Mutating a nanobody against a PepSY domain-containing protein

Our target is a PepSY domain-containing protein from Enterobacterales, with this sequence: MKKVFLITALSLGIVATANAAYISGDYPVCISENAFDRLHTAASHDDKEAVAKLMQTECLFLKEGFPIEKVVSQGWTSGVAHVKVYVKGSGEIIDVWTNSENLKSGKK

Our starting binder is a nanobody, numbered sequentially along its chain: EVQLQASGGGLVQAGGSLRLSCAASRSIAGLFIVGWYRQAPGKQRELVASIIAQVRTKYPDSVKGRFAISRDNAENTVYLQMNSLKPEDTAVYYCNTVDGDGDSFWGQGTQVTVSS

Here is the predicted structure of the unmutated complex.
């Protein structure tokens, strides 16, 4: 079962390697910071209806390995990351907000 | 896998309207991107409209203000409302979805012809 959206306030000072960045798939992404904040608040209050609504509208899971084009910001204390993901089929680059733990760097 | 069936194309006079429909074989709730593309003879396929995560619409300048994309998750259907049609809108229109895995699925096209 994919992890429900409790952000641990623990920040790990991880130095990202120069390898390609990608989504881990264990956490949801949202298409705005506001949506991500609402998701976190709903999850922390066990508001299942609000969580379900957000996951059906502004938030979703991206699969392990979904490519990250750019890490815009990664809050070490907040545990929130803003990234741009690349969609191969459409060529679109989309801003998403997610847990910092959802960002991985891979070895080639 | 998502199978897509596009319909609603036809011949219309300039200034007229058409509504295209794209029925999906499974739930479209939770898809990352749904969209419409078009391809005129001898041209590359181009984006016409997209919905990102059900809420953020995107349009190229050539159709902005004239076209509107929408989705009905209960009917598993994506729509394209086309108003103020121009002869340069003549093309085959295709619907497309991208899931959370990044996989793209394309429907068969529907012909739209706008006469002057």
């Amino acid at each position: 079962m994919k992890k429900v959206f409790l952000i641990t306030a623990l920040s790990l000072g991880i130095v990202a390697t120069a390898n390609a960045a990608y989504i881990s798939g264990d956490y949801p992404v949202c298409i705005s910071e506001n949506a991500f904040d609402r998701l976190h608040t709903a999850a922390s209050h066990d508001d299942k209806e609000a969580v379900a609504k957000l996951m059906q509208t502004e938030c979703l899971f991206l699969k392990e390995g979904f490519p990250i084009e750019k890490v815009v910001s990664q809050g070490w204390t907040s545990g929130v990351a803003h990234v741009k993901v690349y969609v191969k089929g459409s060529g679109e680059i989309i801003d998403v907000w997610t847990n910092s733990e959802n960002l991985k760097s891979g070895k080639k | 896998e998502v199978q897509l069936q596009a319909s609603g194309g036809g011949l219309v006079q300039a200034g007229g309207s058409l509504r295209l429909s794209c029925a999906a074989s499974r739930s479209i709730a939770g898809l990352f991107i749904v969209g419409w593309y078009r391809q005129a003879p001898g041209k590359q396929r181009e984006l016409v409209a997209s919905i990102i995560a059900q809420v953020r619409t995107k349009y190229p300048d050539s159709v902005k203000g004239r076209f509107a994309i929408s989705r009905d998750n209960a009917e598993n259907t994506v729509y394209l409302q086309m108003n103020s049609l121009k002869p340069e809108d003549t093309a085959v229109y295709y619907c497309n979805t991208v899931d959370g895995d990044g996989d793209s699925f394309w429907g068969q096209g529907t012909q739209v012809t706008v006469s002057s």

Every structure and every binding outcome here comes from computation rather than measurement.

We begin with I52→V, in the binder's CDR2, and predicted binding holds steady against the reference, our best design so far, which for now is the starting one. Isoleucine rests against I94 on a strand of the target, and valine, one carbon smaller, does the same. That contact apparently has no need of the extra carbon. We keep I52.

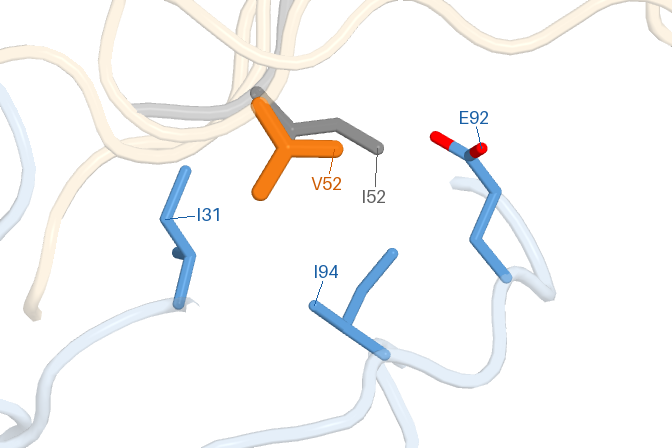
I52→V near target I31, E92 and I94, with the old side chain in gray, the new one in orange and the target's residues in blue. Only one of the repeated predictions is pictured each time, with dashes for its possible hydrogen bonds; the discussion ignores those that don't recur across predictions.

Now consider F32→L, in CDR1. Relative to the reference, the predicted affinity is lower. The phenylalanine sits in a hydrophobic patch of the target, made of L60, L62 and F66 from loops and V85, V87 and I94 from strands. Leucine is also nonpolar, but it loses touch with F66 and V85, which suggests that it fills this space less well than a broad, flat ring. F32 stays.

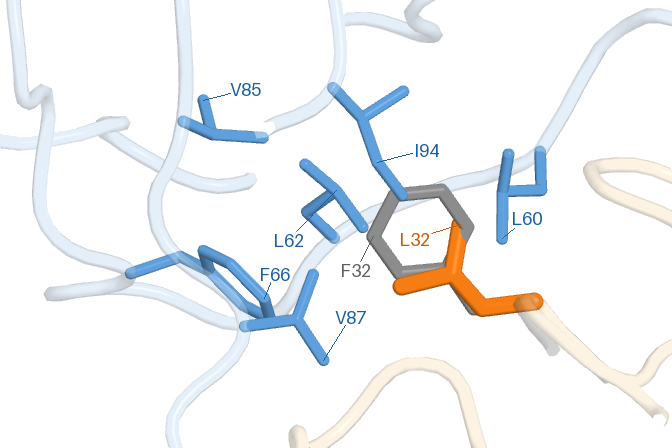
F32→L among target L60, L62, F66, V85, V87 and I94.

In the next round we assess G102→E, in CDR3, and the variant is predicted to bind about as strongly as the reference. The glycine only grazes target F66. Glutamate forms a salt bridge with target K63, and binder D101 forms another with target K108. Meanwhile, binder G100 loses its backbone hydrogen bond to K63, and binder A53 and V55 let go of target E58 and I31, respectively. Gains and losses may simply cancel, and we keep the glycine.

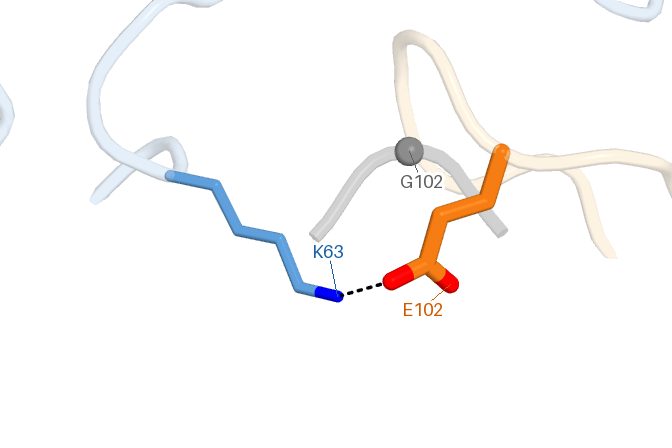
G102→E beside target K63, with the old binder laid onto the new pose.

The R56→K variant, in CDR2, is expected to gain affinity. Arginine lies against target I31 and donates a hydrogen bond to its backbone. Lysine keeps the packing and the positive charge but lacks the hydrogen bond, and elsewhere binder I33 comes away from target V87. Since the visible changes are losses, the contacts do not explain the gain. Perhaps the slimmer side chain is easier to accommodate. We carry K56 forward in the new reference.

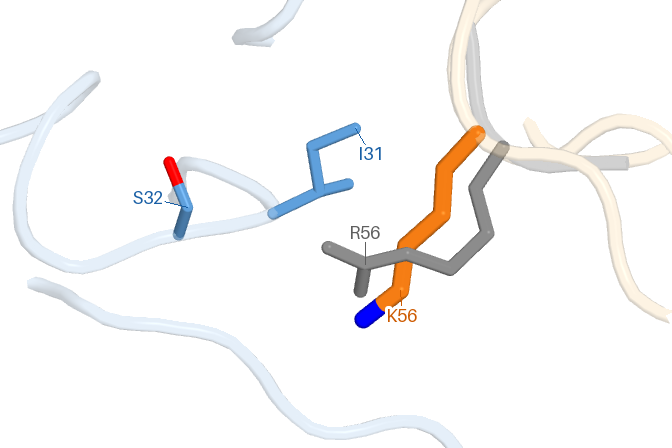
R56→K beside target I31 and S32.

Next comes I33→N, in CDR1, which is modelled as about as tight a binder as the reference. Isoleucine leans on target I94, and asparagine keeps that contact while its amide hydrogen-bonds to target E92. Binder F32 also reaches target V96, and framework residues Y37 and W106 engage target S90, while binder Q54 loses its hydrogen bond to the backbone of target Q56. With both a nonpolar and an acidic neighbor, position 33 seems able to use either chemistry. We stay with I33.

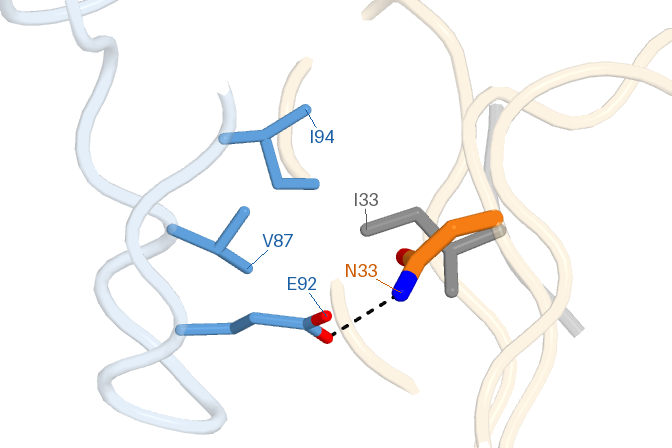
I33→N near target V87, E92 and I94.

We try A53→G, in CDR2, and binding is essentially unchanged in the model. The alanine touches target I31, in a loop, and E58, in a helix. Without a side chain, glycine only brushes those residues and target T57. We can infer that the alanine's methyl group contributes little, and the reference stands.

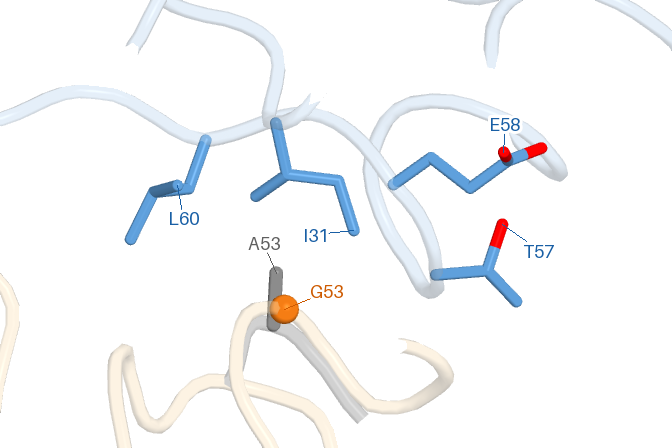
A53→G near target I31, T57, E58 and L60.

Take F32→V, back in CDR1. The computed affinity falls far below that of the reference. In that reference, the ring lies against target L60, L62, F66, V85 and I94. With valine, the modelling settles on no reliable binding arrangement, so we cannot describe new contacts. A short, branched side chain probably leaves much of the patch uncovered, and we keep F32.

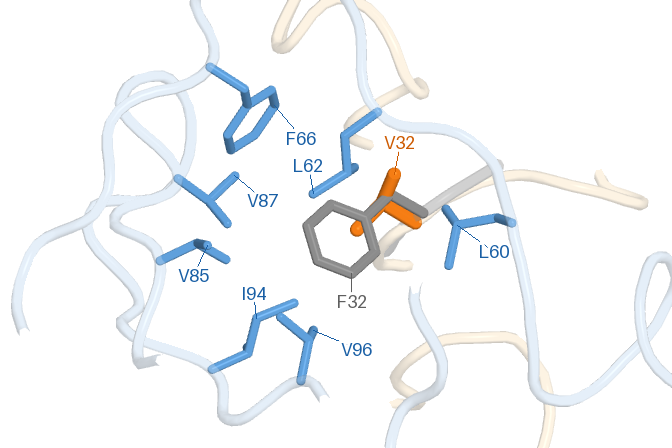
F32→V with target L60, L62, F66, V85, V87, I94 and V96.

When we assess A53→N, the variant is predicted to bind on a par with the reference. Asparagine keeps alanine's contact with target I31, gives up the one with E58, and hydrogen-bonds to the backbone of T57. Elsewhere, binder W106 meets target S90 and binder V55 leaves target E58. An amide must shed water to form such a bond, which may be why we see no net benefit. The mutation is set aside.

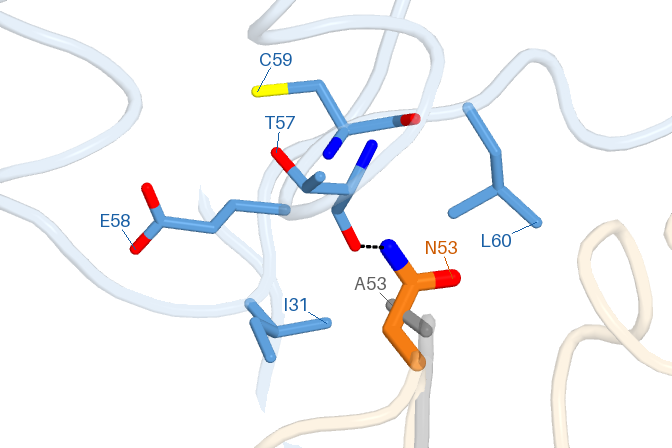
A53→N near target I31, T57, E58, C59 and L60.

With K56→I, in CDR2, the binder is expected to lose affinity. Both side chains rest on target I31. Binder I33 regains target V87, while binder Y37 loses a hydrogen bond to target E92. Pairing one isoleucine with another sounds attractive, but lysine already offers a nonpolar stem, along with flexibility and a charged tip that is comfortable in water. The stiffer, branched isoleucine may fit less easily. K56 remains.

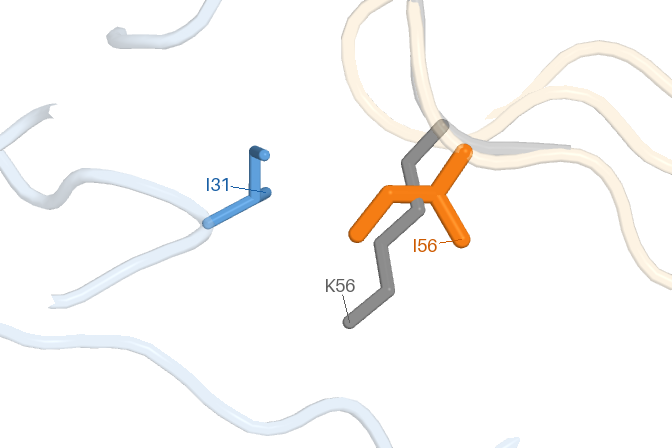
K56→I beside target I31.

We now evaluate F32→M, and the result is a far looser binder than the reference, by prediction. Methionine still reaches target L60, L62, F66 and I94, but misses V85. Nearby, binder I33 shifts from target I94 to V87, and binder Y37 trades its hydrogen bond with target E92 for one to the backbone of S90. So much contact survives that the size of the drop is hard to explain from contacts alone. A flexible chain may be a poor substitute for a rigid ring, and F32 stays.

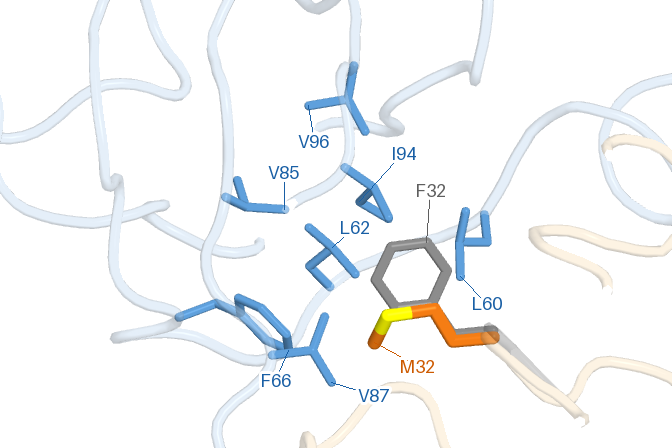
F32→M among target L60, L62, F66, V85, V87, I94 and V96.

We try G100→A, in CDR3, and modelled binding rises. Glycine and alanine both make a backbone-to-backbone hydrogen bond with target K63. With alanine in place, the neighboring binder D101 gains a salt bridge to K63, although binder Q54 loses its hydrogen bond to the backbone of target Q56. Alanine allows fewer backbone shapes than glycine, so it plausibly steadies the loop in a form that suits the target. Our reference now carries R56→K + G100→A.

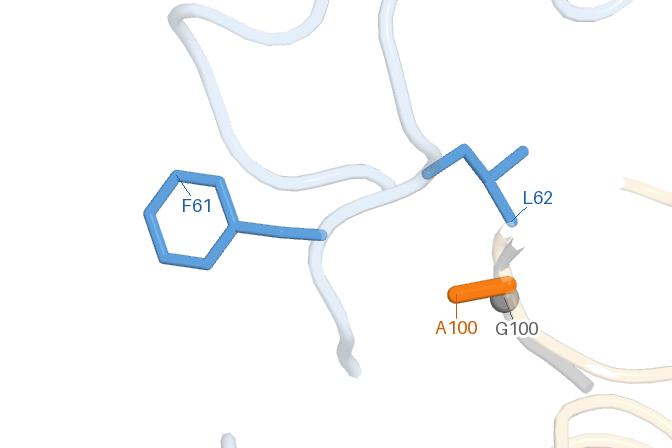
G100→A near target F61 and L62.

Consider K58→M, in CDR2. Predicted affinity is neither clearly raised nor lowered. The binder's lysine forms a salt bridge with E92 on a target strand. Methionine, similar in length but uncharged, makes no lasting contact with the target, and binder I33 now lies against E92. The salt bridge may be worth little, as often happens when water competes for the charges. We leave K58 in place.

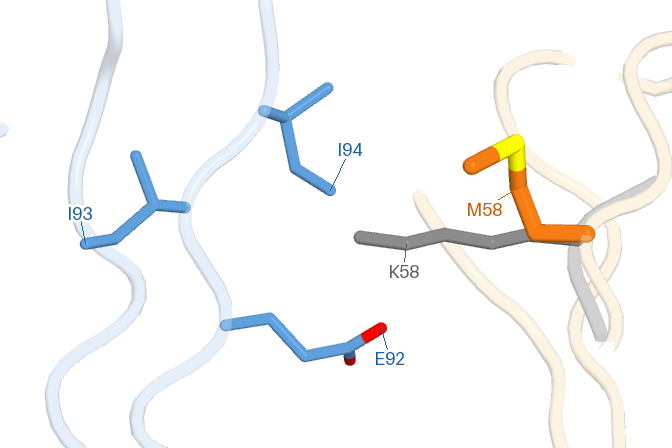
K58→M near target E92, I93 and I94.

We turn to V55→Y, also in CDR2, which is predicted to bind less strongly than the reference. Valine sits against T57 and E58 in the target's helix. Tyrosine keeps E58 but touches target I31 in place of T57, and the neighboring binder Q54 loses T57 as well. The bulky ring seems to ease this part of the loop away from the helix. We keep V55.

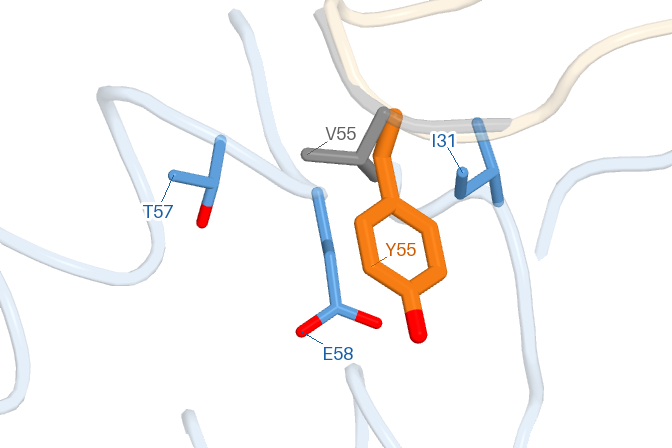
V55→Y near target I31, T57 and E58.

The K58→N variant is expected to retain roughly the affinity of the reference. Asparagine is short and neutral, so the salt bridge to target E92 disappears with no steady contact to replace it, and binder I33 again rests on E92. A nonpolar and a polar substitute have now given the same answer, which strengthens the inference that this charge pair is dispensable. Neither offers a gain, so K58 is retained.

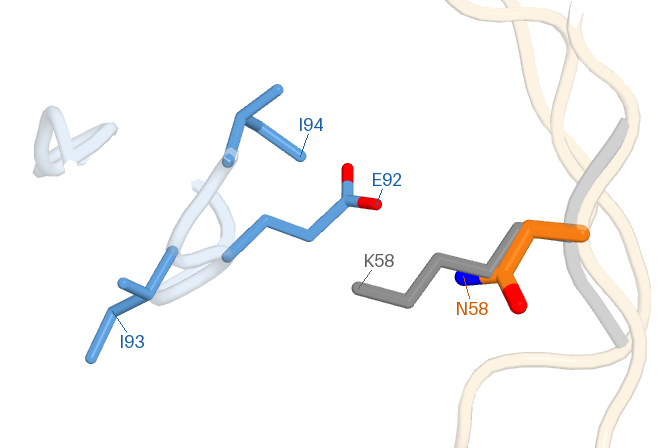
K58→N near target E92, I93 and I94.

The mutation in this round is Q54→F, in CDR2, and it gives a much looser binder in the model. Glutamine lies against target T57. Phenylalanine touches both T57 and Q56 of the target, while binder V55 loses target E58. This stretch of helix is polar, and a large ring with no hydrogen-bonding groups is probably a poor partner for it, although the modest change in contacts hardly accounts for so large a drop. Q54 stays.

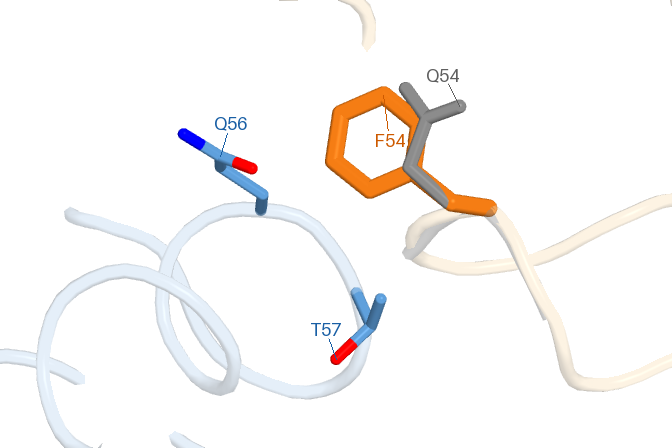
Q54→F beside target Q56 and T57.

We try F32→Y, and predicted binding drops steeply. Phenylalanine nestles among target L60, L62, F66, V85 and I94, whereas the tyrosine variant yields no pose we can trust. The only chemical difference is a hydroxyl group. It may be too much for the space, or costly to bury among nonpolar side chains, so an aromatic ring alone does not seem to be enough. We keep F32.

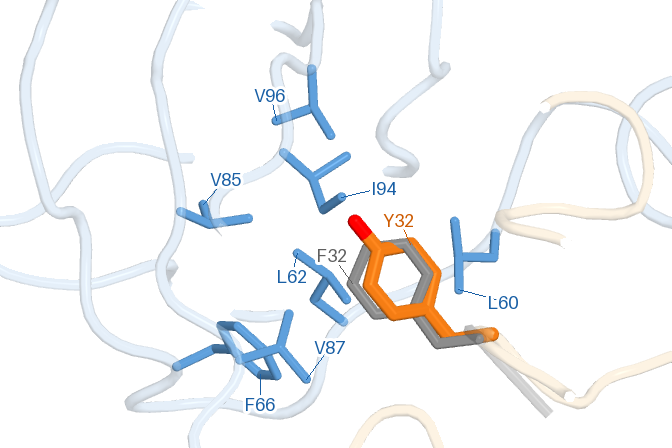
F32→Y with target L60, L62, F66, V85, V87, I94 and V96.

Now take A53→I, in CDR2. Relative to the reference, the computed affinity is raised. Where alanine touches only target I31 and E58, isoleucine also reaches T57, C59 and L60. Around it, binder F32 gains target V96, binder I52 gains target I31, and binder K56 hydrogen-bonds to the backbone of I31. In exchange, binder V55 leaves target T57 and binder D101 loses its salt bridge with target K63. Since glycine and asparagine make little difference here, the likely benefit is nonpolar bulk filling space that the others leave open. I53 joins the reference.

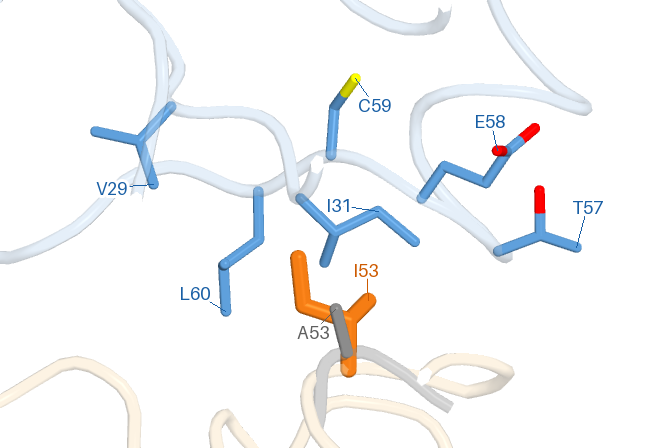
A53→I among target V29, I31, T57, E58, C59 and L60.

We assess L31→A, in CDR1, and the variant is predicted to bind about as well as the reference. The binder's leucine only skims target L60, and so does alanine. Although it is next in sequence to F32, this side chain appears to contribute little to the interface. We keep L31.

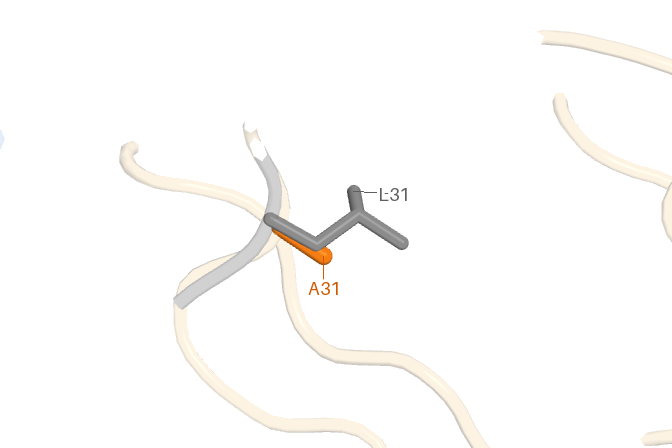
L31→A, with no target residue close enough to be drawn.

The best design overall carries A53→I + R56→K + G100→A. It is predicted to bind far better than the starting nanobody, with a confidently modelled interface, and its sequence is: EVQLQASGGGLVQAGGSLRLSCAASRSIAGLFIVGWYRQAPGKQRELVASIIIQVKTKYPDSVKGRFAISRDNAENTVYLQMNSLKPEDTAVYYCNTVDADGDSFWGQGTQVTVSS

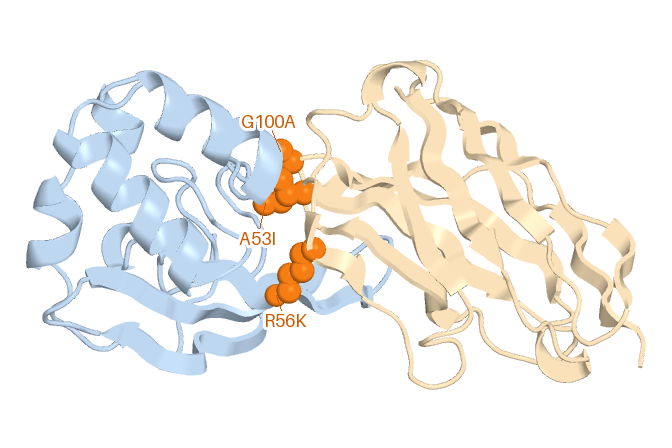
The whole final complex, with the target in pale blue, the binder in pale orange and the side chains that differ from the start as orange spheres.

So what does this target want from a binder? Above all, the predictions favor phenylalanine at binder position 32, covering the hydrophobic patch of target L60, L62, F66, V85, I94 and V96. Beside it, they favor a substantial nonpolar side chain, isoleucine, at binder position 53, between target I31, L60 and the helix. Along that helix they prefer the binder's polar Q54 and compact V55. Against target I31, they prefer lysine at binder position 56 to either arginine or isoleucine. In CDR3 they favor alanine over glycine at position 100, where the backbone pairs with target K63.

The predictions are more forgiving at binder positions 31, 33, 52, 58 and 102, where the substitutions tried change little, even when a salt bridge is made or broken. What they advise against is replacing F32, even with a close chemical relative, and putting large aromatic rings at binder positions 54 and 55, against the target's polar helix.